Side-chain replacements in a minibinder against TsaE

The target was the alphaproteobacterial tRNA threonylcarbamoyladenosine biosynthesis protein TsaE: MVLSSSHRCSDLAATGSLAAAVAEHLKIGDVVLLDGPIGAGKTHFVSALAAALGSSDQVTSPTYTIMHYYEASAGQLLHVDAYRLSGIGEYRDLGMDELAPEAITAVEWGERVAGAHPEHLSLRFAFVAGDDDARSVTIKASGSRWQSVVGTTQEAT

The starting binder had 87 residues: SAKEFIELLLSFIPEKLKKKAKGSIEKVLKRLDKIEDPEKRAEHASWLFNFLAQKHAKKTKDPKDKKEWEEALKKIDEAGEERFGNQ

All structures and binding outcomes here came from computation, and none was measured.

The binder's third helix lay across a hydrophobic patch, with W47, L48 and F51 covering target I66, M67, L78, L85, L94 and L99. On one side, K40 and H44 met target E90, while R31 of helix 2 paired with target E98. On the other, Q54 hydrogen-bonded to the strand backbone of target M67 and Y69. Helix 4 reached the loop carrying target Y64. Residues not marked as the target's belong to the binder, and the starting binder was the first running best.

1. Taken as a whole, the R31S+N50Y+K58W design was predicted to bind about as tightly as the running best. Salt bridges to target E98 and D57 disappeared, while W58 spread over target Y69, Y70 and E71, and Y50 stayed against target T65. Gains and losses may have cancelled, and nothing was kept.

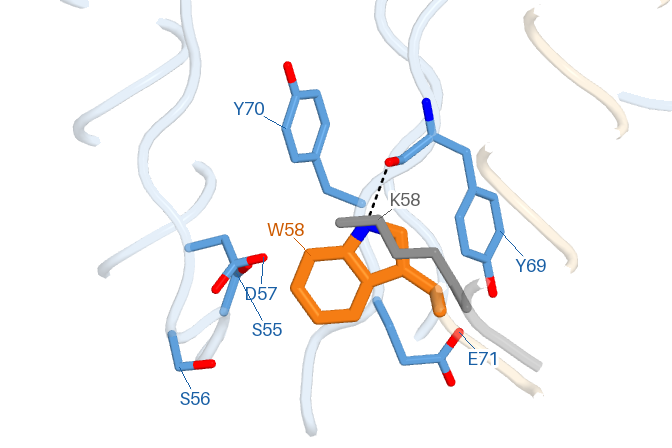
K58W beside target D57, Y69, Y70 and E71, with the old side chain gray, the new one orange and target residues blue. Only one of the repeated predictions is pictured each time, with dashes for its possible hydrogen bonds; only those that persist from model to model count as bonds in the text.

2. With N50V+W69F+D77E, the binder likely ranked below the running best. V50 and E77 both touched target T65, but Q54 lost its hydrogen bond to target M67. Position 69 made no steady target contact, so any effect there was presumably through the binder's fold.

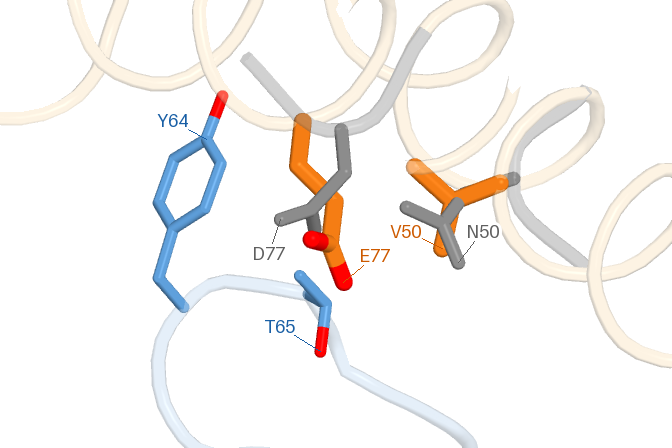
D77E and N50V near target Y64 and T65.

3. The K55V design was expected to bind more weakly than the running best. Lysine had rested against target Y69; valine instead met target L94, G95 and L99 in a shifted pose, and R31 lost its salt bridge. A side chain reaching that tyrosine may have helped position the helix.

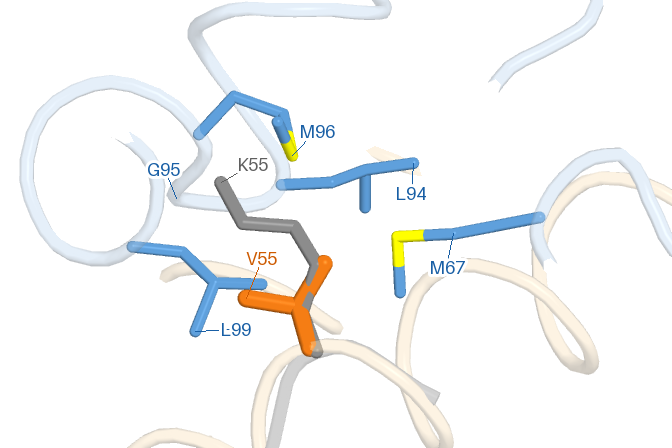
K55V near target L94, G95 and L99, with the old binder laid onto the new pose.

4. Checked in silico, N86E looked like a wash. Neither side chain at this tail position held a steady target contact. New contacts from K59 to target Y69 and E71 brought no evident benefit.

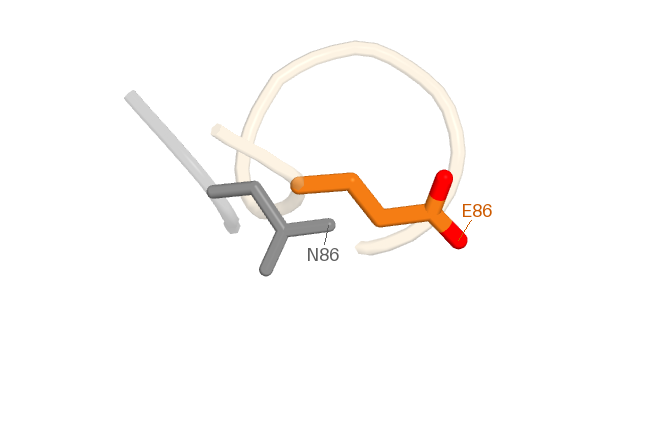
N86E, with no target residue near enough to draw.

5. With L48F+Q87E included, the binder was predicted to fall far short of the running best. F48 kept leucine's contact with target L94 and added target D93, while residue 87 still only grazed target R84. The contacts did not explain so large a drop, though the rigid ring may have fitted poorly.

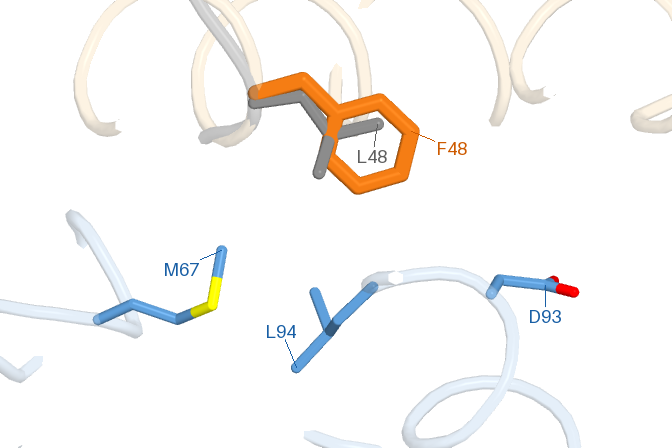
L48F beside target M67, D93 and L94.

6. Taken together, F51L+K55I gave tighter predicted binding, and this design became the running best. L51 gave up the ring's contact with target Y69 but retained target M67, L78 and L99, while I55 took over lysine's place against the tyrosine. Branched aliphatic side chains seemed to suit this greasy surface, although neither replacement was tested alone.

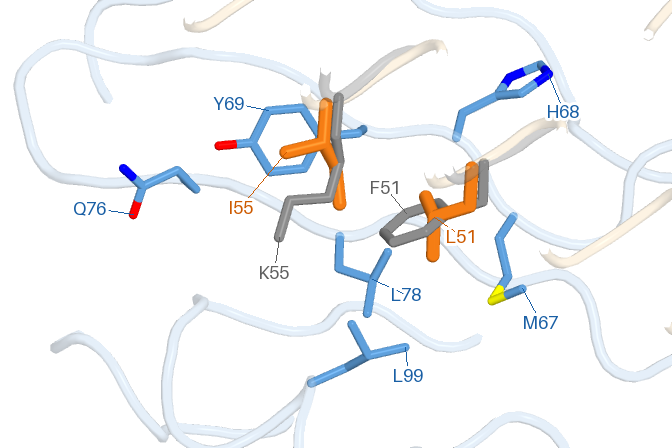
F51L and K55I among target M67, Y69, L78 and L99.

7. With L48Q, the binder likely ranked above the running best, and the replacement was carried forward. Glutamine preserved the contact with target L94 and added a hydrogen bond to the backbone of target D93. Its amide probably satisfied a polar group that leucine could not. Nearby, I35 gained contact with target D93, and H44 with target L94.

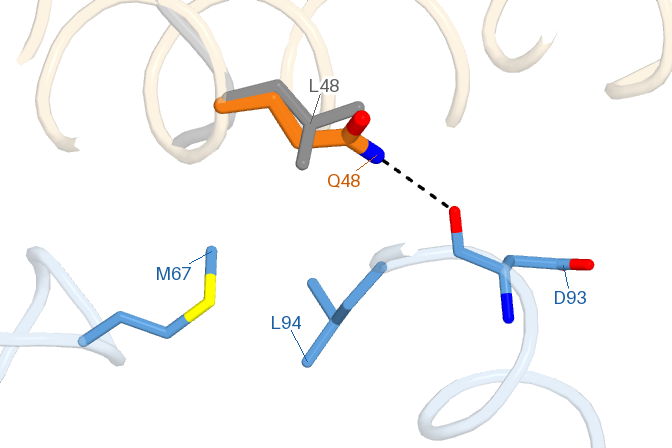
L48Q beside target M67, D93 and L94.

8. The R31K+N50H+E81R design was expected to bind about as tightly as the running best. K31 traded the salt bridge with target E98 for a hydrogen bond to the backbone of target L94. H50 settled against target T65, whereas R81 largely withdrew from target Y64. These exchanges apparently balanced, and none was kept.

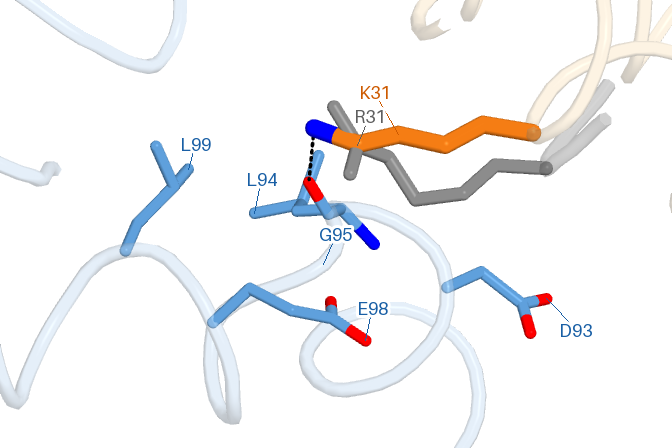
R31K near target L94, G95 and E98.

9. Checked in silico, H44Y+W47Y+Q48F looked like a large downgrade. Y47 lost tryptophan's reach to target L85, E90 and L94, along with its hydrogen bond to target Y64. F48 could not hydrogen-bond to target D93, and Y44 bonded to the backbone of target E90. The smaller ring at 47 was a plausible cause, but phenylalanine at 48 had also featured in design 5.

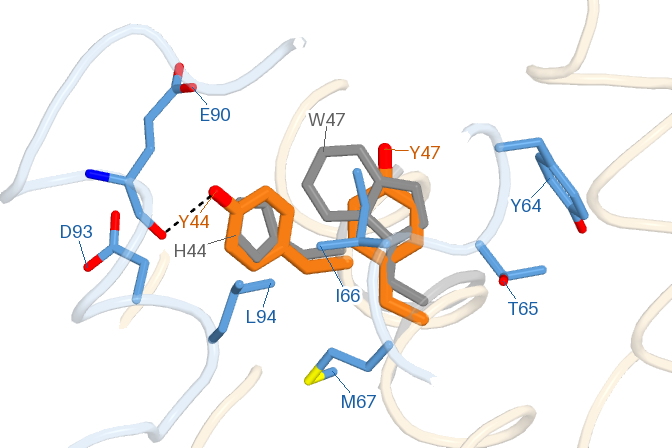
W47Y and H44Y among target Y64, T65, I66, E90 and L94.

10. With H44R+Q54Y included, the binder was predicted to underperform the running best by a wide margin. H44 and Q54 had hydrogen-bonded on opposite sides of the hydrophobic patch. The new design could not be placed reliably on the target, so its contacts offered no explanation.

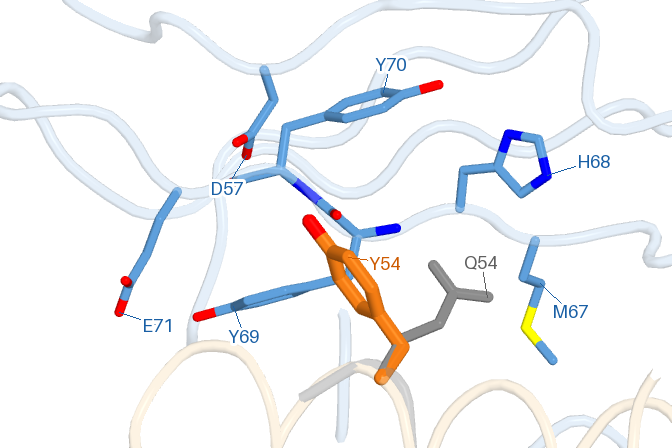
Q54Y near target M67, H68 and Y69, with the variant laid onto the earlier design's pose.

11. Taken alone, E81L left predicted binding level with the running best and was not kept. Leucine lay against target Y64 as glutamate had, and added a hydrogen bond through its own backbone. The charge at 81 therefore seemed dispensable.

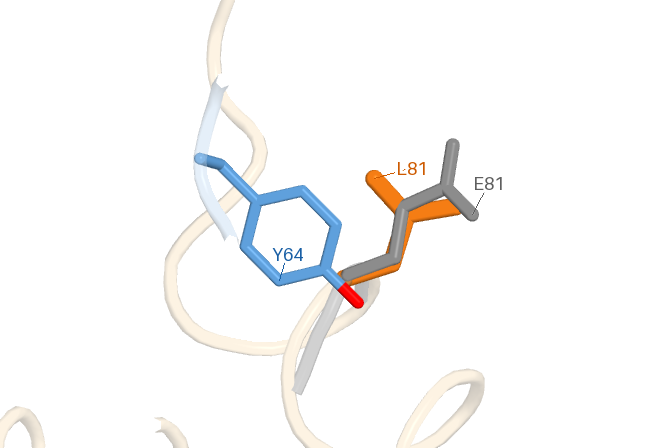
E81L beside target Y64.

12. With H44Q+K58M, the binder likely ranked below the running best. Q44 bonded to the backbone of target E90 and lost histidine's contact with target L94. M58 gained target Y70 and E71 but forfeited the salt bridge to target D57. Either loss could have mattered.

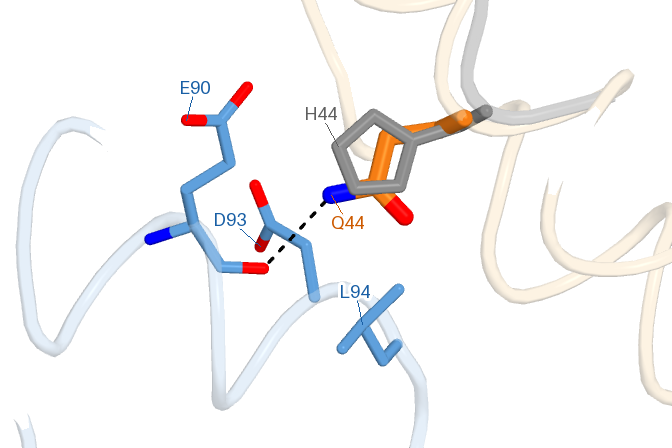
H44Q beside target E90, D93 and L94.

13. The Q48M+K59R design was expected to match the running best, which stayed in place. M48 still touched target L94 but lacked the hydrogen bond to target D93. R59, unlike the loosely engaged lysine, hydrogen-bonded to target Y69 and paired with target E71, perhaps compensating.

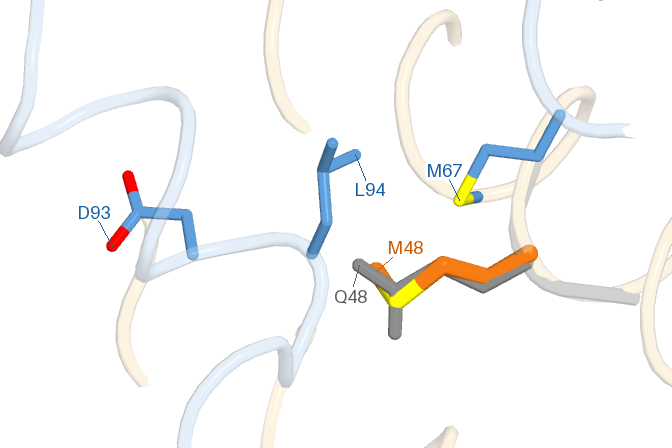
Q48M beside target M67, D93 and L94.

14. Checked in silico, D77Y+E81Q looked like an even trade and was set aside. Y77 exchanged a hydrogen bond to target Y64 for packing against target Y64 and T65. Position 81 went the other way, from packing to a hydrogen bond through its backbone. This target loop appeared to accept varied partners.

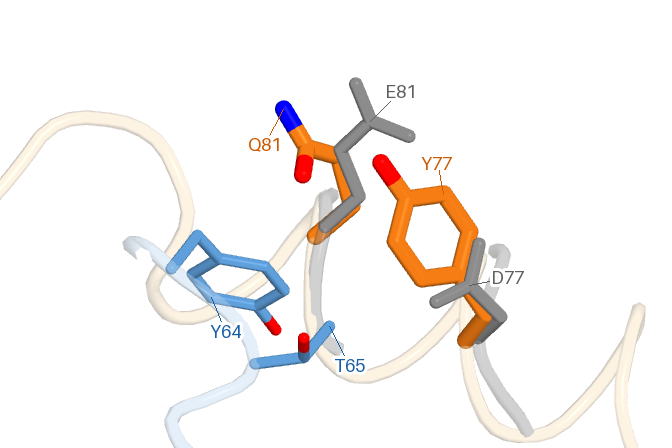
D77Y and E81Q near target Y64 and T65.

15. With Q54Y included on its own, the binder was predicted to trail far behind the running best. Tyrosine kept the hydrogen bond to target Y69 but lost the one to target M67 and the contact with target H68. An amide can donate and accept through separate atoms, which probably suited the strand's backbone. This replacement alone could have accounted for design 10.

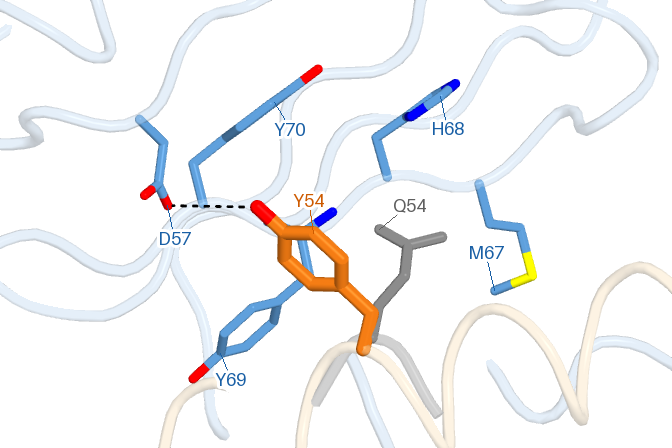
Q54Y beside target M67, H68 and Y69.

16. Taken together, L51M+K58I+D77L gave far weaker predicted binding than the running best. M51 left target L99 for target H68 and Y69, I58 lost the salt bridge to target D57, and L77 lay against target Y64. A poorer fit in the hydrophobic patch was possible, but the three effects could not be separated.

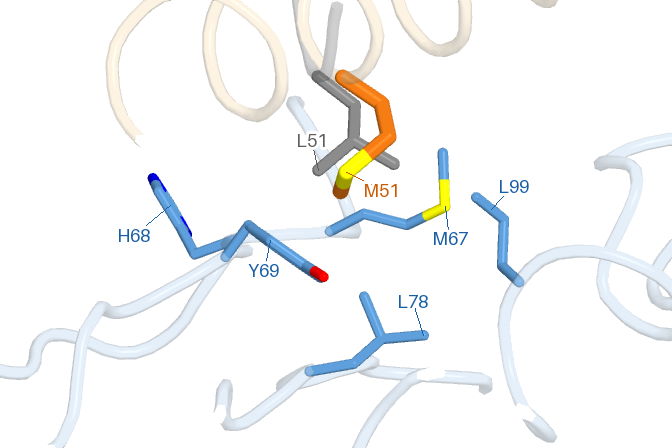
L51M among target M67, H68, Y69, L78 and L99.

17. With L8F+S46A+K59R, the binder likely ranked above the running best, and all three replacements were carried forward. Positions 8 and 46 had no steady target contact before or after, and R59 only brushed target Y69 and E71, so their contacts explained little. Better core packing or alanine's preference for helices may have helped. Elsewhere, W47 gained packing against target Y64, and D77 a hydrogen bond to target T63.

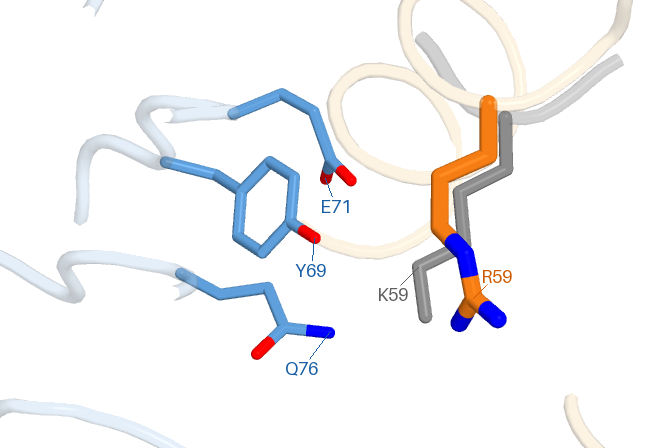
K59R near target Y69, E71 and Q76.

18. The E43F+K58P+E81L design was expected to bind more weakly than the running best. F43 removed a negative charge near target E90, but also a hydrogen bond to target Y64. P58 still touched target Y69, though proline may have strained the helix. L81, neutral earlier, remained against target Y64.

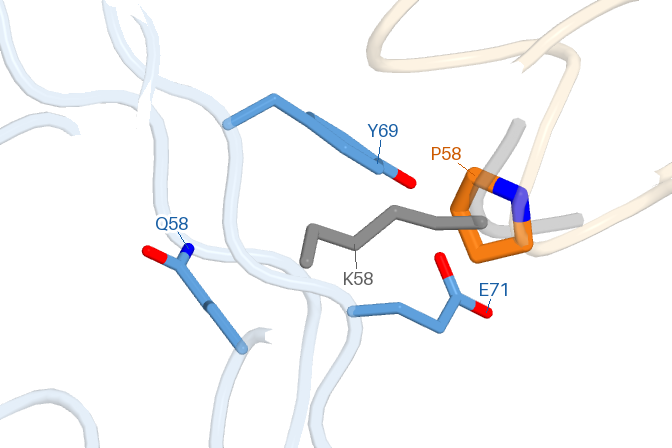
K58P near target Q58, Y69 and E71.

Design 17 was the overall best, carrying L8F+S46A+L48Q+F51L+K55I+K59R, and was predicted to bind far better than the start, with a confidently modelled interface: SAKEFIEFLLSFIPEKLKKKAKGSIEKVLKRLDKIEDPEKRAEHAAWQFNLLAQIHAKRTKDPKDKKEWEEALKKIDEAGEERFGNQ

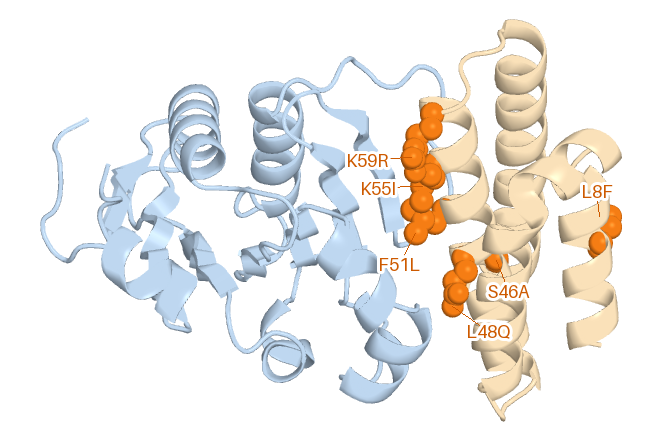
The whole final complex, with the target pale blue, the binder pale orange and side chains that differ from the start as orange spheres.

The predictions favored an interface carried by helix 3, with tryptophan at 47 spanning target I66, L85 and L94, leucine at 51 against target M67 and L78, and isoleucine at 55 against target Y69. Around this hydrophobic center they favored hydrogen-bonding side chains: histidine at 44 for target E90, and glutamines at 48 and 54 for the target's backbone. The glutamines had the most direct support, from single replacements, while position 81 was tolerant. The predictions disfavored tyrosine at 54 and valine at 55 and, less certainly because other replacements came with them, phenylalanine at 48, a smaller ring at 47, methionine at 51 and proline at 58.